# Mutating a nanobody against a phage head-tail adapter protein

The target was a phage head-tail adapter protein from Sphingobium.

Target sequence: MGMPVADLAAIHAAFADPVVYTGAGLTAAPLTAICSDVPADAFLGAGATARHISFEFRASDLPSAPGKGDIIVHDGVNWSVIDIVRRRDIAAWSLSVEKAL

Starting nanobody (VHH), numbered sequentially along the chain: EVQLVESGGGLVQAGESLRLSCAASGSTSGIITRGWYRQPPGKQREGVAAIFSDGTIIYAESVKGRFAISKANAKNTVYLQMNSLRPEDTAVYYCKVRKPTRSYWGQGTQVTVSS

Here is the predicted structure of the unmutated complex.
């Protein structure tokens, strides 16, 4: 069950942050993404790991599917994509990341 | 740079109201959007309400009709009026401002709604 396209665009415009994206056919492209940050104390899987961070991109903003190793720059920090989930219900890609060198 | 300080959180009973405030200081020119996010216990942070520089307002569906965002430009302050509070509204509430190239976040204020 998907949301109307107009509602999704308005929500993205309201809550997304500016980022710079490299990958999926883009080189240092200015995009917007909703950043999700889950504190380490809420993450019980592989022990006391650091923050779990993901970026949600509108599928329409990426010319092709994102790939592992794509680079996202957010607030001057370089992130590398480590996991990719297609969110068809909200017409988006959810990209889990780790800090890049 | 922009510094943000939230206030107004606390413990209330379901059905009651709270008003959150977020005072901005520093380089406050060029802000595109001011807004509120919340992080419920053990869940991802989610957007709640945003107000654009042109006055356009966006709410998350779960709070429409219950919450109202407003701003006082002369005080560089944004408010969130939260009415008809429910236990699922329990969260740390964060203020955010967005400039063209980055965002700034407040420290968060706890809102707890008991049944």

Every structure and effect described here was predicted, and none was measured.

## Round 1: Arg98Val

Introduced into the starting nanobody, the first template, Arg98Val compromised predicted affinity. In CDR3, Arg98 had hydrogen-bonded to the backbone of target Ala16 and rested against target Pro18. The variant could not be placed reliably on the target. Valine's side chain cannot form that bond, which may have mattered in this template. The mutation was dropped.

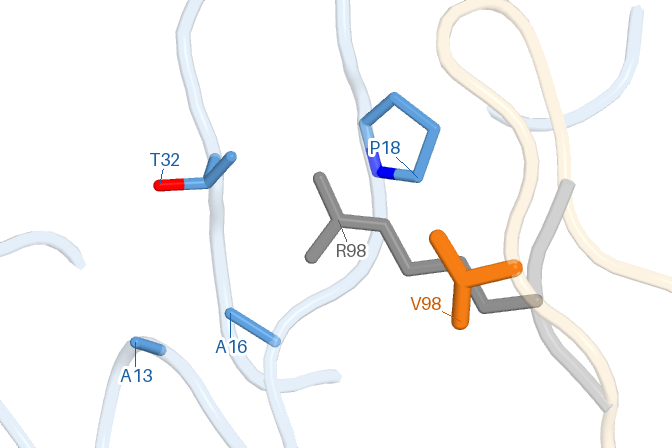
Arg98Val, with the old side chain in gray, the new one in orange and target Ala13, Ala16, Pro18 and Thr32 in blue. Throughout, dashed lines are the polar contacts of just the one model drawn; the description keeps to bonds found in a majority of the models.

## Round 2: Lys99Glu/Ser103Asp

Swapped into the template, Lys99Glu/Ser103Asp impaired modelled binding. Of these CDR3 residues, Lys99 had made no stable contact, while Ser103 had hydrogen-bonded to target Asp17. No dependable complex emerged, and the pair was discarded. Repulsion between the new aspartate and target Asp17 was a plausible cause, although neither mutation was tested alone.

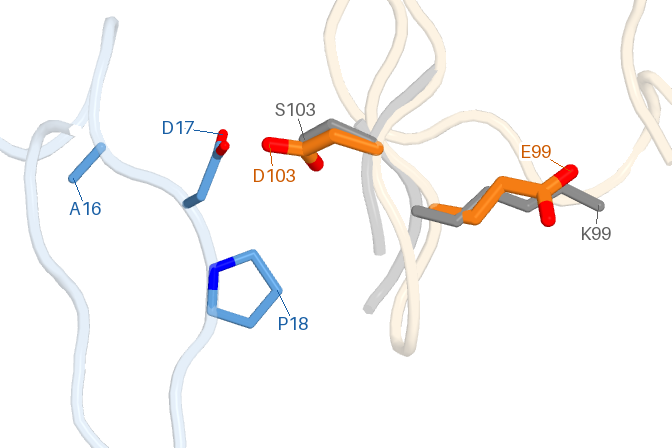
Lys99Glu/Ser103Asp laid onto the template's pose, with target Ala16, Asp17 and Pro18.

## Round 3: Ala50Val

Ala50Val against the template was a tie in predicted binding. Alanine and valine at this CDR2 position both lay against Ala14 and Phe15 of a target helix. The extra methyl groups reached no new partner, and the template stayed.

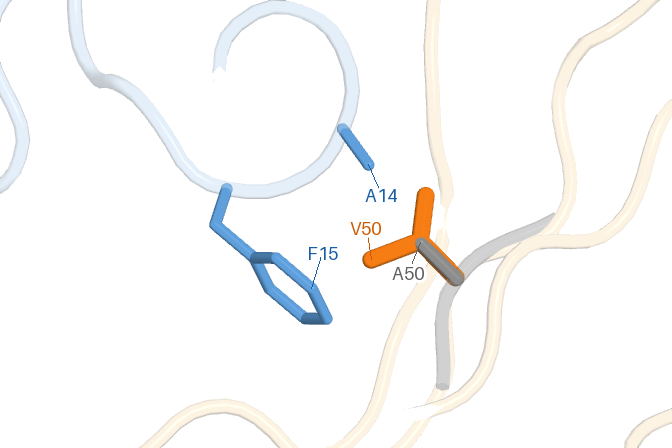
Ala50Val with target Ala14 and Phe15.

## Round 4: Phe52Met/Pro100Tyr

The computed binding of the Phe52Met/Pro100Tyr variant was judged equivalent to the template's. In CDR2, Phe52 had covered target Ala13 and Ala14, whereas methionine reached only Ala14. In CDR3, Pro100 had grazed target Pro18, and tyrosine found no lasting partner.

The nanobody also shifted: its Thr33 met target Phe15, its Thr101 hydrogen-bonded to target His74 and Asp75, and its Lys96 lost a hydrogen bond to the target's Phe15 backbone. Gains and losses may have cancelled, and the template was kept.

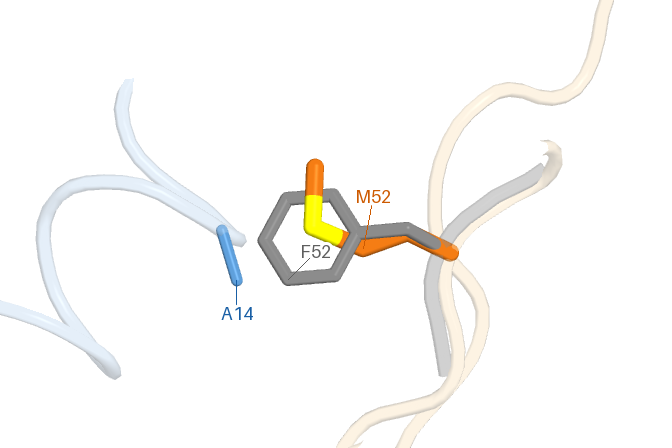
Phe52Met with target Ala14, the old binder laid onto the new pose.

## Round 5: Ile57Pro/Ser103Thr

Computationally, the nanobody carrying Ile57Pro/Ser103Thr bound far more favorably than the template. Position 57 in CDR2 had no stable target contact before or after. At position 103, serine's hydrogen bond to target Asp17 gave way to threonine packing against that residue and hydrogen-bonding to target Asp75, partly through backbone.

Threonine adds a methyl group while keeping a hydroxyl, so it can both pack and bond, and proline may have stiffened the nanobody's backbone. Their contributions were not separated. Both entered the new template.

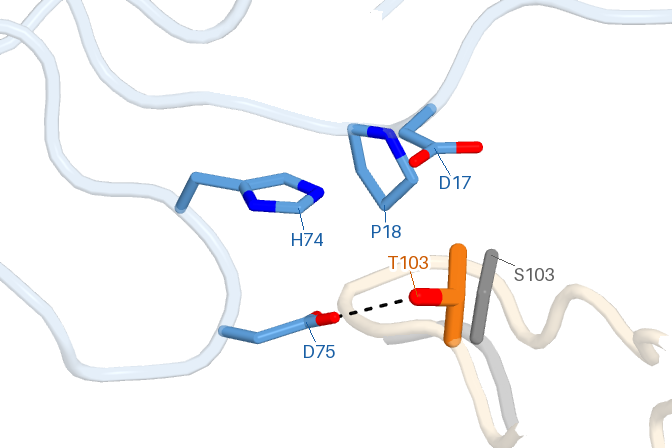
Ser103Thr with target Asp17, Pro18, His74 and Asp75.

## Round 6: Thr101Asp

With Thr101Asp introduced, predicted affinity was conserved. Thr101 in CDR3 had only brushed target Pro18 and Asp75, and aspartate brushed Pro18 alone. Nanobody Arg98 gained a hydrogen bond to the target's Ala16 backbone, which the current template lacked. The charge was perhaps tolerated because it sat at the rim of the interface. It was not carried forward.

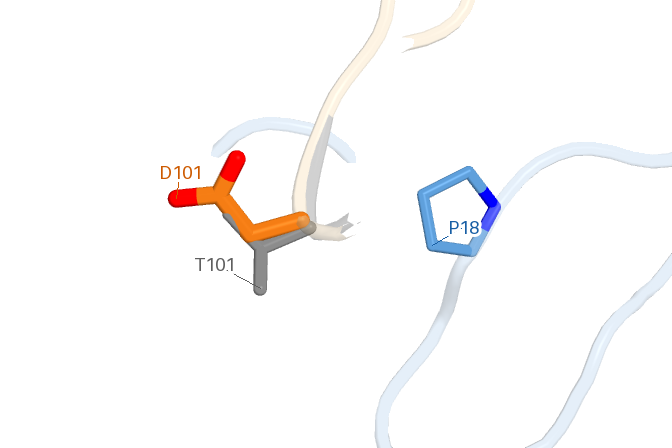
Thr101Asp with target Pro18.

## Round 7: Phe52Tyr/Thr101Met

Placed in the template, Phe52Tyr/Thr101Met severely impaired modelled binding. Phe52 had lain against target Ala13 and Ala14, while Thr101 had been peripheral. The variant had no convincing bound arrangement and was rejected. Tyrosine's hydroxyl may have suited the nonpolar alanine patch poorly, but the methionine could also have been responsible.

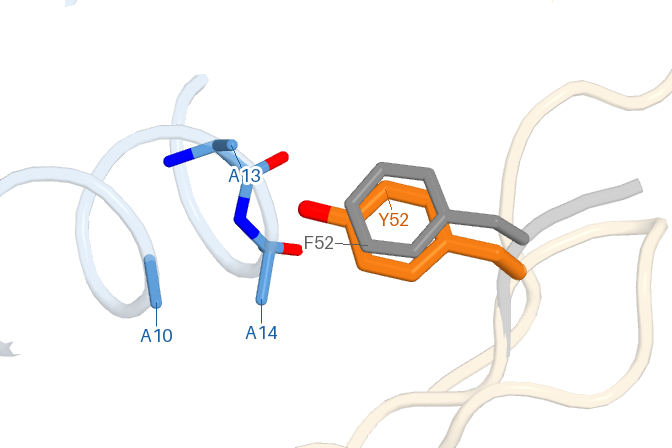
Phe52Tyr with target Ala10, Ala13 and Ala14.

## Round 8: Thr33Lys/Thr103Ser

Between Thr33Lys/Thr103Ser and the template, predicted binding was about even. Thr33 in CDR1 had scarcely reached target Ala13 and Ala14; the longer lysine hydrogen-bonded to the backbone of target Ala13, Ala14 and Ala16 and leaned on Ala14. Serine at 103 kept only faint contact with target Asp17 and Asp75.

Elsewhere, nanobody Gln44 bonded to target Ser54 and nanobody Tyr94 met target Pro39, but nanobody Phe52 left target Ala13 and nanobody Glu61 approached the like-charged target Asp7. The new contacts may have offset the losses. The template was unchanged.

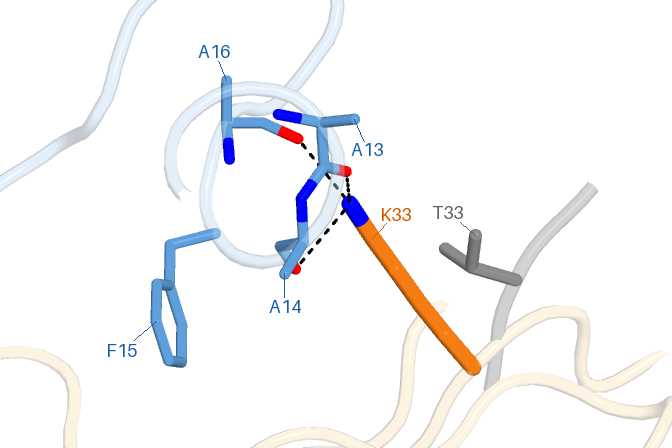
Thr33Lys with target Ala13, Ala14, Phe15 and Ala16.

## Round 9: Ala50Arg/Lys96Val

Compared with the template, the Ala50Arg/Lys96Val variant was judged far worse in computed binding. Ala50 had sat against target Ala14 and Phe15, and Lys96 in CDR3 had formed a salt bridge with target Asp17. No reliable complex was found. Forcing a long, charged side chain into a nonpolar spot or removing the salt bridge could each have explained this. Neither mutation was kept.

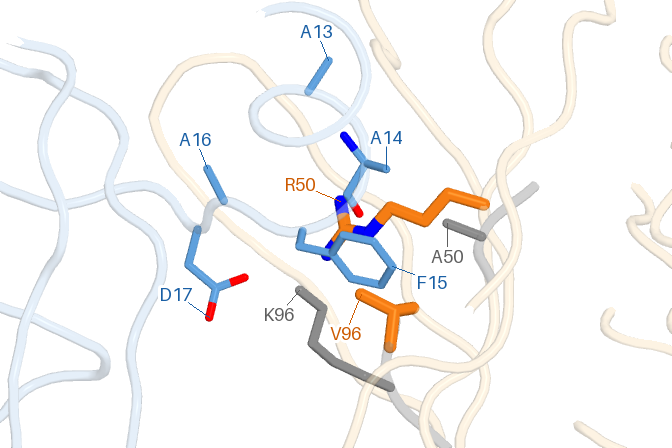
Ala50Arg/Lys96Val with target Ala13 through Asp17.

## Round 10: Thr101Trp/Arg102His

In the calculations, the nanobody carrying Thr101Trp/Arg102His bound much less favorably than the template. Both original CDR3 residues had only skimmed target Pro18 and Asp75, and the variant's placement was uncertain. Such light contacts did not explain so large a loss, though the loop's shape may have changed. The template stayed.

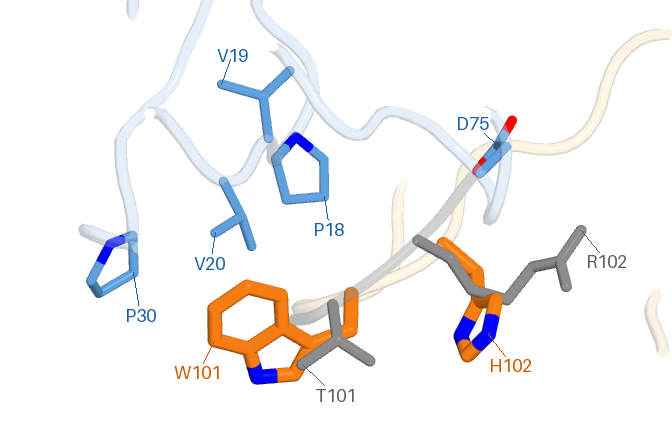
Thr101Trp/Arg102His with target Pro18, Val19, Val20, Pro30 and Asp75.

## Round 11: Ile58Val/Arg98Val

Introduced together, Ile58Val/Arg98Val improved predicted affinity. In CDR2, Ile58 had contacted target Ala14, and valine reached target Ile11 as well. Val98 preserved arginine's packing against target Pro18, while nanobody Gln44 lost contact with target Ser36.

Arg98Val had been unfavorable in round 1, but in this template arginine no longer bonded to target Ala16, so there was perhaps less to lose. Alternatively, Val58 may have outweighed a remaining cost. The pair became part of the template.

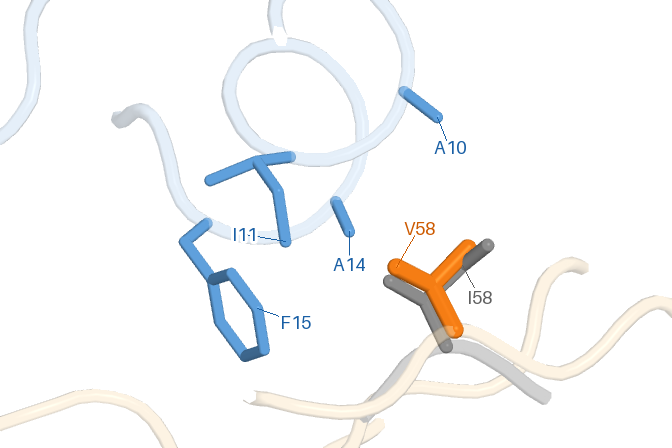
Ile58Val with target Ala10, Ile11, Ala14 and Phe15.

## Round 12: Ala50Ser/Lys99His

Swapping Ala50Ser/Lys99His into the template sharply weakened modelled binding. Ala50 had nestled against target Ala14 and Phe15, whereas Lys99 had hardly touched target Pro18. The variant gave no trustworthy pose and was set aside. Burying a hydroxyl against nonpolar groups may have been costly, though an effect of the histidine could not be excluded.

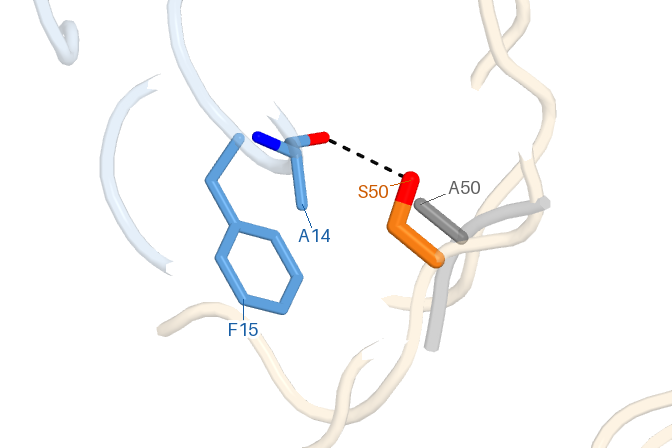
Ala50Ser with target Ala14 and Phe15.

## Round 13: Phe52Leu

With Phe52Leu set against the template, the predicted advantage went to the variant. Leucine retained phenylalanine's contacts with target Ala13 and Ala14, and nanobody Val58 gained contact with target Ala10. The aromatic ring thus seemed unnecessary, and a smaller, branched hydrophobe may have let CDR2 settle better on the helix. This variant became the template.

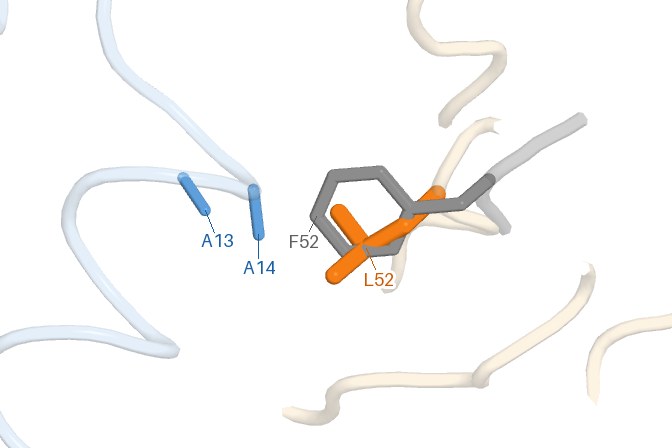
Phe52Leu with target Ala13 and Ala14.

## Round 14: Ala50Leu

The Ala50Leu variant's computed binding was judged far worse than the template's. Alanine had by now contacted only target Ala14. Leucine touched target Ala10, Ile11, Ala14 and Phe15, but with the nanobody in a different pose. Since valine had been tolerated earlier, leucine probably exceeded the available space and displaced the binder. Alanine was retained.

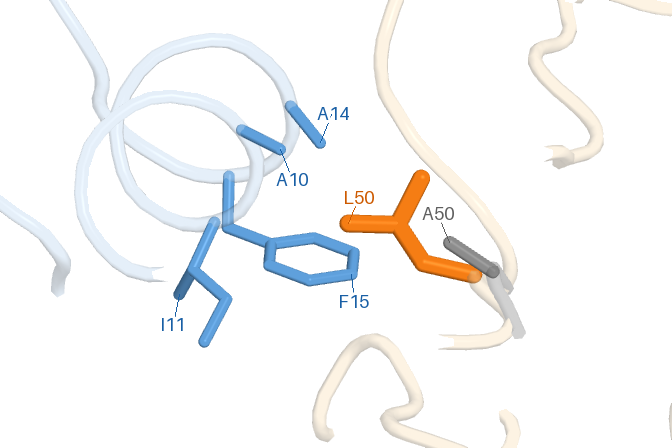
Ala50Leu with target Ala10, Ile11, Ala14 and Phe15, the old binder laid onto the new pose.

## Round 15: Thr103Arg

Computationally, the nanobody carrying Thr103Arg bound far less favorably than the template. Threonine had packed against target Asp17 and hydrogen-bonded to target Asp75. Arginine lay against both, formed salt bridges with them and hydrogen-bonded to target His74. These attractive contacts did not explain the result. Losing threonine's hydrogen bonds and immobilizing a long side chain may have cost more than the charge pairs returned. Threonine stayed.

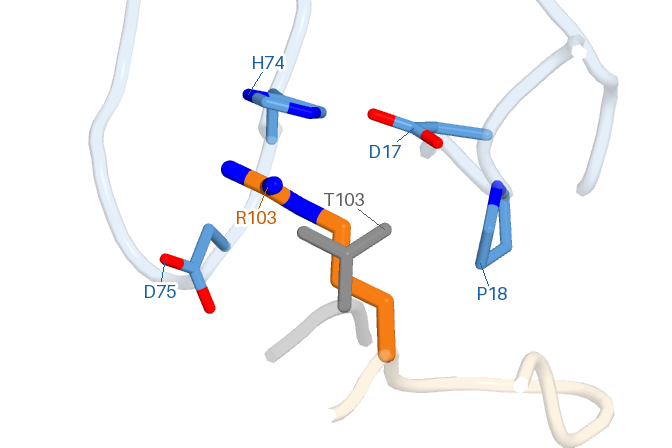
Thr103Arg with target Asp17, Pro18, His74 and Asp75.

## Round 16: Lys96Met/Val98Phe

Introduced into the template, Lys96Met/Val98Phe greatly compromised predicted affinity. Lys96 had paired with target Asp17, and Val98 had rested on target Pro18. No credible complex was obtained. Neutral methionine cannot form the salt bridge, and phenylalanine may have crowded the proline, so either could have contributed. Both were discarded.

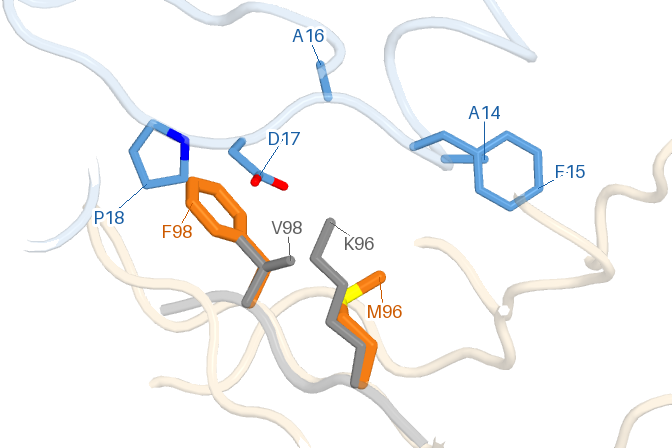
Lys96Met/Val98Phe laid onto the template's pose, with target Ala14 through Pro18.

## The final design

The best design carried Phe52Leu/Ile57Pro/Ile58Val/Arg98Val/Ser103Thr. It was predicted to bind far better than the starting nanobody, and its interface was modelled with confidence.

Final sequence: EVQLVESGGGLVQAGESLRLSCAASGSTSGIITRGWYRQPPGKQREGVAAILSDGTPVYAESVKGRFAISKANAKNTVYLQMNSLRPEDTAVYYCKVVKPTRTYWGQGTQVTVSS

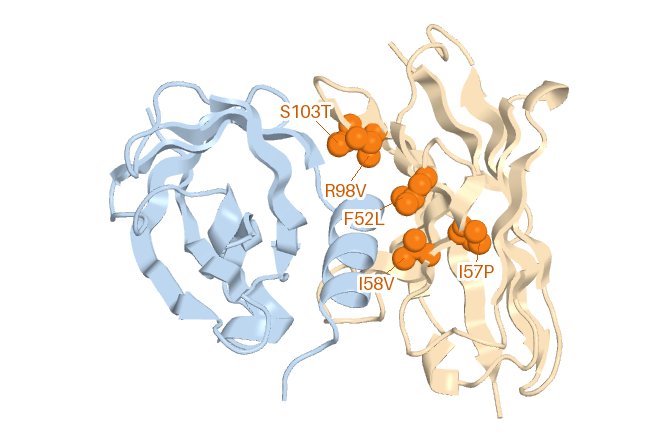
The whole final complex, with the target in pale blue, the binder in pale orange and the side chains that differ from the start as orange spheres.

## What this target wants from a binder

The predictions favored compact, nonpolar CDR2 side chains on the target helix: Ala50 against target Ala14, Leu52 against target Ala13 and Ala14, and Val58 against target Ala10 and Ala14. Around them, nanobody Thr33 also met target Ala14, framework Tyr37 packed against target Phe15 and hydrogen-bonded to its backbone, and framework Gln44 touched target Val38.

In CDR3, they favored a positive Lys96 opposite target Asp17, a small hydrophobic Val98 on target Pro18, and a short, hydrogen-bonding Thr103 spanning target Asp17 and Asp75. Thr103 arrived with Pro57, and Val98 with Val58, so their individual benefits remained unresolved.

The clearest things to avoid were leucine at nanobody position 50 and arginine at 103, each strongly disfavored despite added contacts. Paired mutations argued more tentatively against polar side chains at 50, tyrosine at 52, removal of the charge at 96, phenylalanine at 98, bulky residues at 101 and an acid at 103.